Interviewer: The target is the chaperone protein TorD from Vibrio parahaemolyticus serotype O3:K6: MQEVKAFNEKRAEIYWWFSSLFAKELSEKELETYHSVEIRSFLAGLGENESLKPAVDSLVDALNRLQDRNDAQLELAADFCELFLKTDKYGALPYASMYIGESGLLNDKPAEEMEKLMADFGVQVDENLKEPADHLAVELDFLGNMIIRSNELEQEKHMEEAFVKQNDFIQNQLMSWLPKFAEKCKQFDEFGFYLSVAQLLIAFCKLDSAYLLGE

The starting minibinder is: MSDYSPPDRAYIRALDSDDAIMAVVRILAETPSAVYDEDEELRPFSRQNWAKEVLKRYLEANA

The two are predicted to dock like this:
């Protein structure tokens, strides 16, 4: 049980890390952190897993290309804006409702489902983010919260039930639309940093889902 | 029939220790959370505040 809880902390930290990358653009100081030995060692560690290696290699390649790019922070910030903040016609807006919504009326089930899950959990979206509850950064932050809160459980059967709920969230609230989101990133992210992050997230979700199922 | 057993950390062996992920925890401690507790009587409780505490404990243990 203690080893499971220790790994749950790292699972949560990884989902929160993905959330931070989709929540806002990187500052120059933050981008410099991604060139540090420490972050590169972390990425290399993820890449030891064969399922993650292709996406990790792609992300590391993008980071290496940023080191050679003049005005790298400004160009990467422009990529974030064009991909995630403007329109679905020329980007990949990071909301589940953009890829699942069947109504066309913007009253989509993904956002309503997330609002209900968050309310039941006693949490809310940061008002400074100004995004709906089905935004990728919100969903990933919430998943990290679900995982870390499960460490308060004392019985193994309750942890198993928590793993089922976490896997259901991954499948129903993330994997239901992330492949389509990544396809749009592939179409419009020419530089490929955010495409690589999206591909790594998908690969990690698949690996984590298999883990939660006892594979 | 297979029994459920504690998950094998072999799928990310680098995470068996805290050292590899601590640079990520530092990023989390320095960036705002997307989700916060609704409880008005709690201080802003969030992933960021949790990460600050994790980092503090790690630095104290390795001082």
């Amino acid at each position: 049980m203690q080893e499971v809880k220790a790994f749950n902390e790292k699972r949560a930290e990884i989902y929160w890390w993905f959330s931070s990358l989709f929540a806002k653009e990187l500052s120059e100081k933050e981008l410099e952190t991604y060139h540090s030995v420490e972050i590169r060692s972390f990425l290399a560690g993820l890449g030891e897993n064969e399922s993650l290696k292709p996406a990790v290699d792609s992300l590391v390649d993008a980071l290496n290309r940023l080191q050679d790019r003049n005005d790298a922070q400004l160009e990467l910030a422009a990529d974030f804006c064009e991909l995630f903040l403007k329109t679905d016609k020329y980007g990949a807006l990071p909301y589940a409702s953009m890829y699942i919504g069947e109504s066309g009326l913007l009253n989509d089930k993904p956002a309503e489902e997330m609002e209900k899950l968050m309310a039941d959990f006693g949490v809310q979206v940061d008002e400074n983010l100004k995004e709906p509850a089905d935004h990728l950064a919100v969903e990933l932050d919430f998943l990290g919260n679900m995982i870390i809160r499960s460490n308060e459980l004392e019985q193994e059967k309750h942890m198993e039930e928590a793993f089922v709920k976490q896997n259901d969230f991954i499948q129903n609230q993330l994997m239901s639309w992330l492949p389509k989101f990544a396809e749009k990133c592939k179409q419009f992210d020419e530089f490929g940093f955010y495409l690589s992050v999206a591909q790594l997230l998908i690969a990690f979700c698949k690996l984590d889902s298999a883990y939660l199922l006892g594979e | 029939m297979s029994d459920y057993s504690p998950p094998d950390r072999a799928y990310i062996r680098a995470l068996d220790s805290d050292d590899a992920i601590m640079a990520v925890v530092r990023i989390l401690a320095e960036t705002p959370s997307a989700v916060y507790d609704e409880d008005e009587e709690l201080r802003p409780f969030s992933r960021q505040n949790w990460a600050k505490e994790v980092l503090k404990r790690y630095l104290e243990a390795n001082a």

Designer: All the structures and binding effects here are computed predictions, not laboratory measurements.

Interviewer: Binder Ile27 rests against target Thr33, Tyr34 and Ile39, and binder Trp50 against target Glu9, Glu13, Trp16 and Ile148. Does Ile27Val+Trp50Ser tend to improve or spoil binding?

Designer: It is predicted to spoil it badly. Val27 only grazes its neighbours, and Ser50 keeps just Trp16. Shrinking both helical side chains probably leaves gaps, though I can't apportion the blame. The start remains the working design.

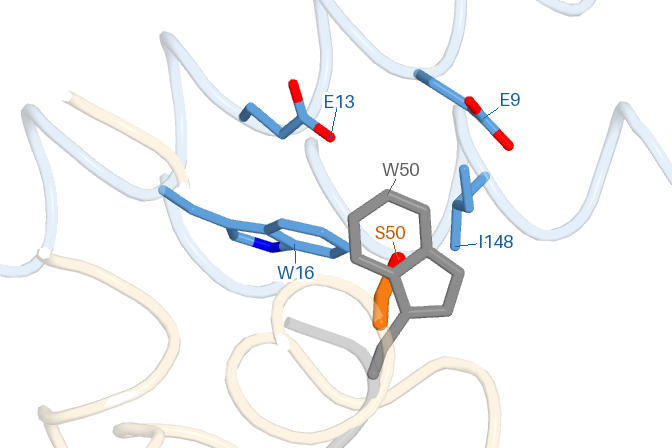
Trp50Ser, with the old side chain gray, the new one orange, and target Glu9, Glu13, Trp16 and Ile148 blue. The close-ups each come from a single predicted structure, whose polar contacts are dashed; a bond that most other predictions lack is treated as absent in the text.

Interviewer: The binder's loop residue Asp8 has no steady partner, while its Val25 touches target Glu13. Is binding gained or reduced with Asp8Trp+Val25Thr?

Designer: Neither; predicted binding is about unchanged, so neither is kept. Trp8 settles around target Phe163 and Tyr211, and Thr25 hydrogen-bonds to Glu13. But binder Asp18 loses its salt bridge to target Lys10, so gains and losses may cancel.

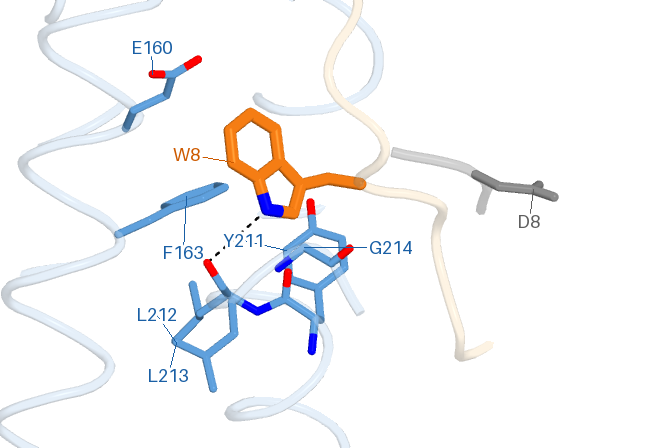
Asp8Trp, overlaid near target Glu160, Phe163, Tyr211 and Leu212.

Interviewer: In the binder's third helix, Arg47 and Trp50 both touch target Trp16. Does the Arg47Lys+Trp50Phe variant still hold on as well?

Designer: No, it is predicted to hold far less well, and is dropped. No reliable bound arrangement emerges, so contacts can't explain why. Both variants replacing Trp50 fare badly, suggesting its large ring matters, but each carries a second substitution.

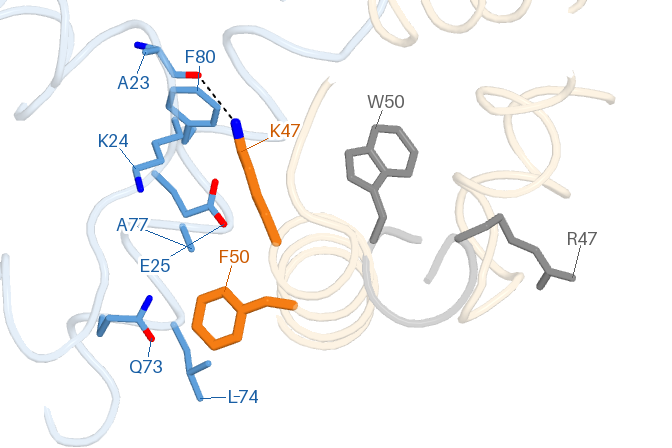
Arg47Lys+Trp50Phe, overlaid with target Lys24, Glu25, Leu74 and Phe80 drawn.

Interviewer: On the binder's strand, Tyr36 pairs backbones with target Gln124 and touches Asp126, while binder Asp37 forms a salt bridge with target Arg149. What happens to binding in Tyr36Ser+Asp37Tyr?

Designer: It goes up in the prediction, and this becomes the working design. Ser36 keeps both contacts, while Tyr37 lies against target Val123, Asn145 and Arg149 and hydrogen-bonds to Asn145. Binder Phe45 also meets target Arg149 and Glu152. Broader packing plausibly outweighs the lost salt bridge, though neither substitution can take sole credit.

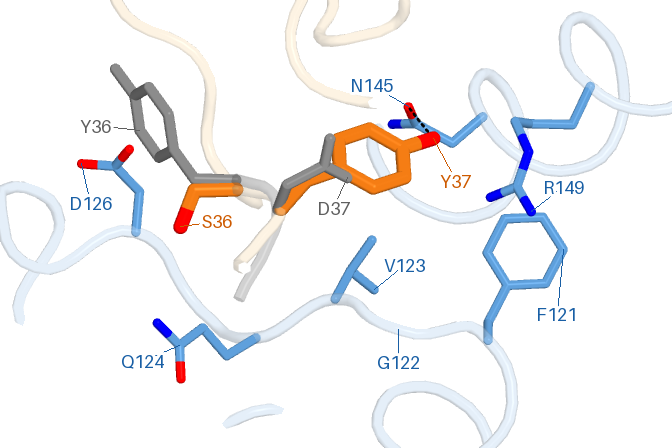
Tyr36Ser+Asp37Tyr beside target Val123, Gln124, Asp126, Asn145 and Arg149.

Interviewer: Just past that strand, binder Glu38 brushes target Gly122 and Gln124. Does Glu38Asp make the binder stickier?

Designer: No, about equally sticky in the model, so Glu38 stays. Asp38 makes a backbone hydrogen bond with Gly122 and also bonds to Gln124. Such polar bonds may do little more than replace bonds to water.

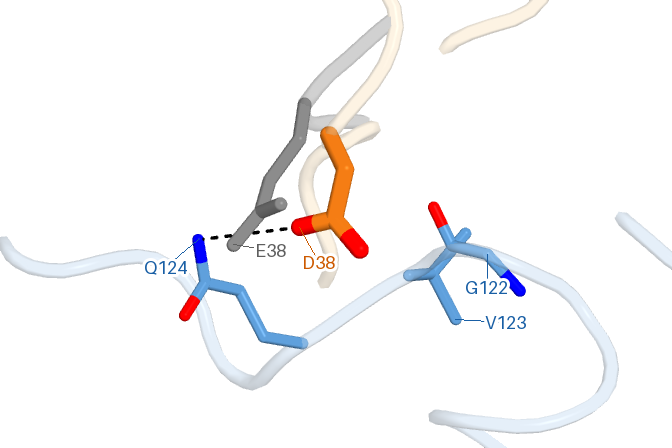
Glu38Asp beside target Gly122, Val123 and Gln124.

Interviewer: Pro6, in the binder's opening loop, hardly reaches target Val4. Does Pro6Met improve affinity?

Designer: No, predicted affinity is steady, and proline stays. Methionine reaches target Val4, Glu156, Met159, Glu160 and Phe163, but binder Tyr37 loses touch with target Arg149. The extra packing may be offset elsewhere.

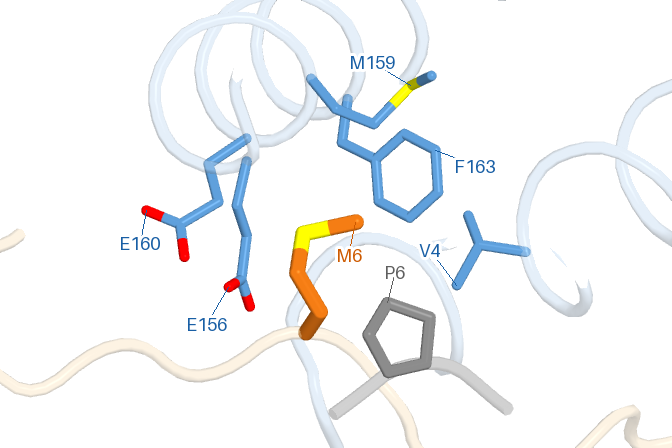
Pro6Met, overlaid near target Val4, Met159, Glu160 and Phe163.

Interviewer: In the same loop, Tyr4 lies against target Glu160 and Phe163. Does Tyr4Arg tend to improve or spoil binding?

Designer: It seems to do neither in the prediction, and isn't kept. Arginine forms a salt bridge with Glu160 and bonds to the target backbone at Tyr211 and Leu212. Meanwhile binder Tyr11 loses hydrogen bonds to target Asn49 and Asp208, possibly an even trade.

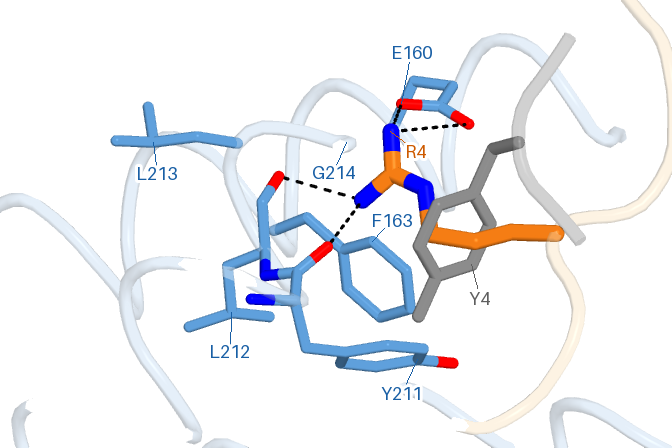
Tyr4Arg, overlaid near target Glu160, Phe163, Tyr211 and Leu212.

Interviewer: Binder Arg47 now touches target Trp16 and Asp141. Is binding gained or reduced with Arg47Ala?

Designer: A slight gain is predicted, and it joins the working design. Alanine keeps the Trp16 contact and gives up Asp141. No new contact explains the gain; perhaps alanine steadies the helix, or spares the cost of immobilizing a long side chain.

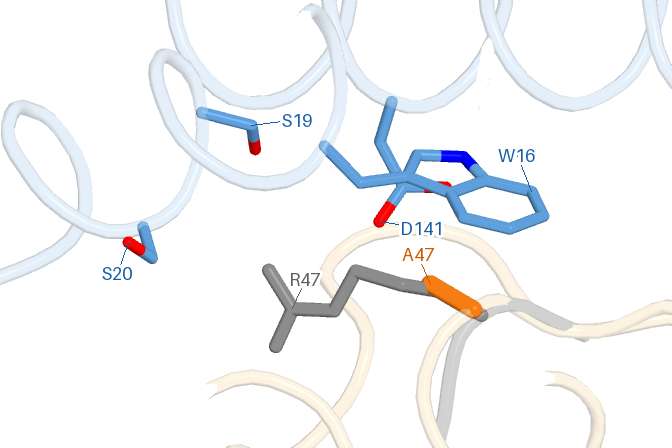
Arg47Ala beside target Trp16, Ser19, Ser20 and Asp141.

Interviewer: Ala20, in the binder's first helix, just grazes target Phe42. Does Ala20Ile make the binder stickier?

Designer: Yes, slightly stickier as modelled, so it is carried forward. Isoleucine rests properly against the Phe42 ring, probably extending the hydrophobic patch that binder Ile21 and Val24 already form there.

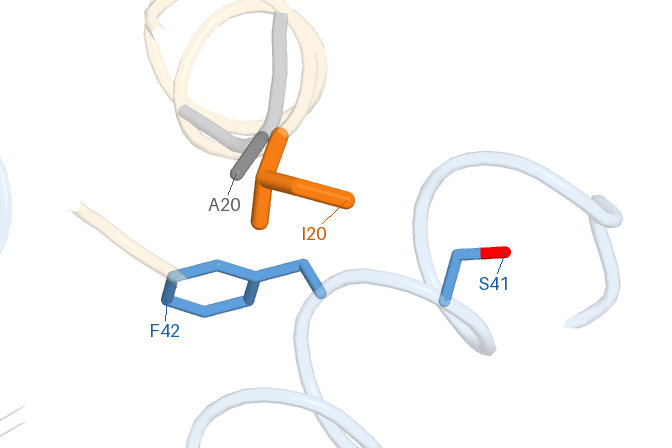
Ala20Ile beside target Ser41 and Phe42.

Interviewer: In this working design, binder Tyr4 touches target Phe163 and Gly214. Can you tell me whether Tyr4Lys improves affinity?

Designer: Computed affinity holds steady, and tyrosine stays. Lysine only skims target Leu213 and Gly214. Giving up the ring's packing at no clear cost suggests that it contributes little.

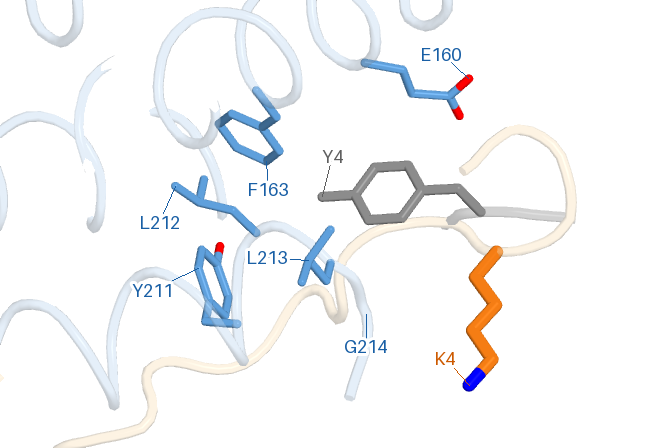
Tyr4Lys near target Phe163, Leu213 and Gly214.

Interviewer: Binder Ala47 sits against target Trp16. Does the Ala47Ser substitution tend to improve or spoil binding?

Designer: Neither, by the prediction, so alanine remains. Serine touches Trp16 too. A small side chain seems sufficient here, with or without a hydroxyl.

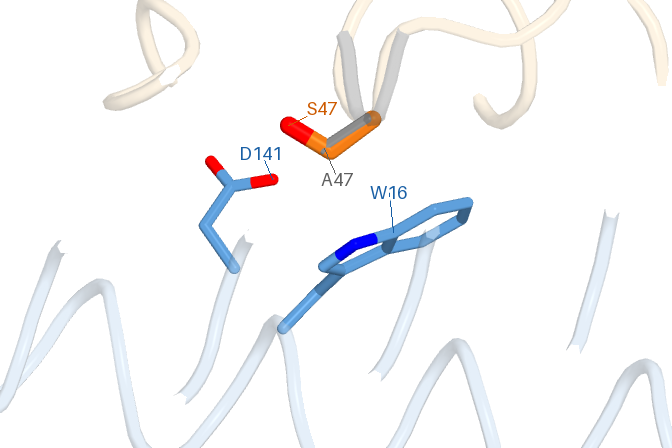
Ala47Ser beside target Trp16 and Asp141.

Interviewer: With binder Tyr4 still against target Phe163 and Gly214, is binding gained or reduced by Tyr4Arg, now alongside Ile20 and Ala47?

Designer: Neither; it is predicted to be about unchanged, and is left out. Arginine touches target Phe163 and Leu212 and again bonds to the backbone, this time without the Glu160 salt bridge. The position appears tolerant of quite different side chains.

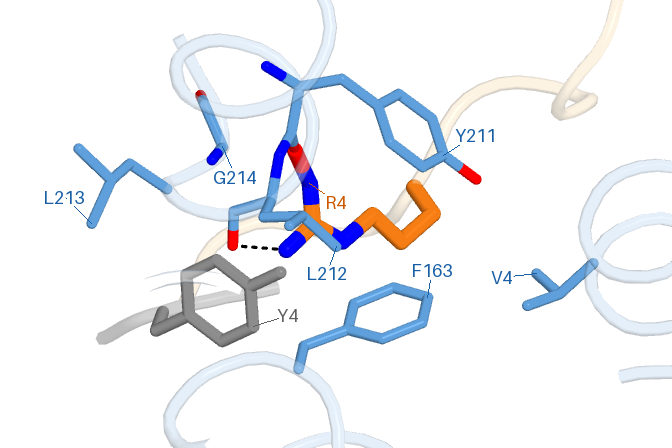
Tyr4Arg, overlaid near target Phe163, Tyr211 and Leu212.

Interviewer: The binder's loop residue Tyr11 nestles among target Phe7, Phe204, Leu207, Asp208 and Tyr211, hydrogen-bonding to Asp208 and, through its backbone, to target Asn49. Does the Tyr11Phe variant hold on as well as before?

Designer: Yes, about as well in the model, though the working design keeps tyrosine. Phenylalanine preserves the packing and the backbone bond but cannot hydrogen-bond to Asp208. That suggests the hydroxyl is dispensable when a ring fills this largely hydrophobic pocket.

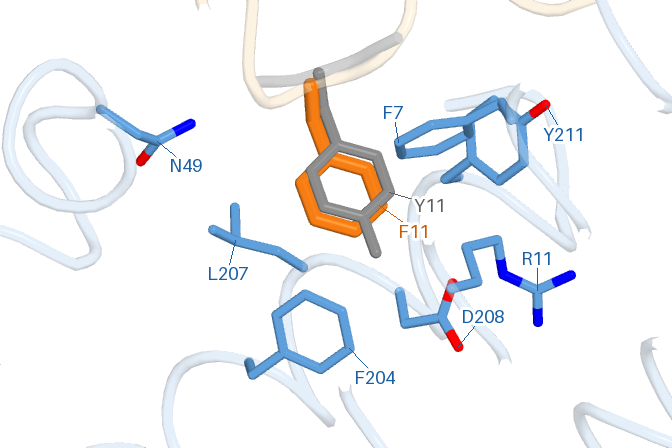
Tyr11Phe among target Phe7, Asn49, Phe204, Leu207, Asp208 and Tyr211.

Interviewer: Binder Pro7, in the opening loop, has no lasting target contact. What happens to binding in Pro7Glu?

Designer: It is expected to stay put, so proline remains. Glutamate bonds to the backbone of target Met1 and touches target Glu3 and Val4. Contacts so near both chains' ends may be too mobile to add much.

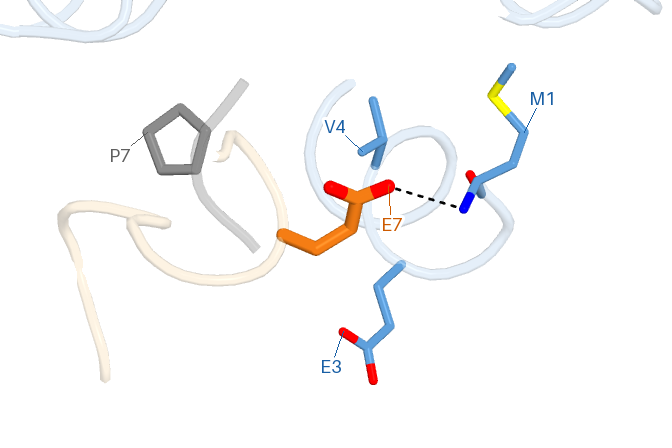
Pro7Glu, overlaid near target Met1, Glu3 and Val4.

Interviewer: Which design comes out best overall?

Designer: The one carrying Ala20Ile+Tyr36Ser+Asp37Tyr+Arg47Ala, which is predicted to bind far better than the start: MSDYSPPDRAYIRALDSDDIIMAVVRILAETPSAVSYEDEELRPFSAQNWAKEVLKRYLEANA

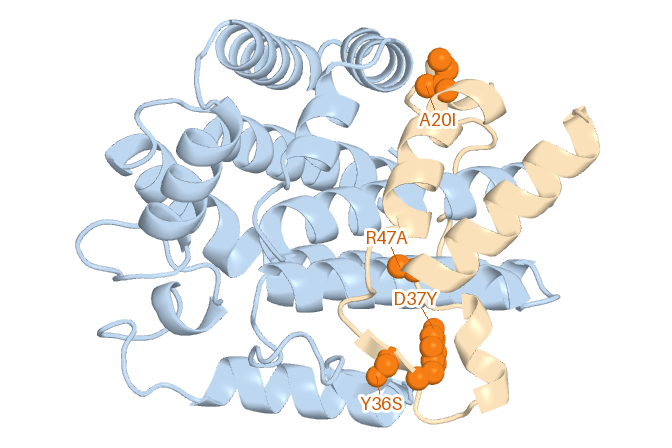
The whole final complex, with the target pale blue, the binder pale orange, and side chains that differ from the start as orange spheres.

Interviewer: What does this target want from a binder?

Designer: The predictions favor broad hydrophobic packing. Along the binder's first helix, Ile20, Ile21 and Val24 cover target Phe42, with isoleucine slightly preferred to alanine at 20, and Ile27 reaches target Tyr34 and Ile39. In the third helix, they favor keeping the large Trp50 against target Trp16 and Ile148, with a small residue at 47.

The binder's strand pairs its backbone with target Gln124, and does better with serine at 36 together with tyrosine at 37, whose ring meets target Val123, Asn145 and Arg149. At binder position 11, either tyrosine or phenylalanine fills the pocket. Binder Ile12, Val35 and Phe45 add packing, and Asp18 pairs with target Lys10, though no variant tests those positions.

The predictions argue against replacing Trp50 while also changing Ile27 or Arg47, even with conservative-looking substitutions. They also give little reason to chase extra contacts at binder positions 4, 6, 7, 8 or 38, where new interactions leave computed binding about the same.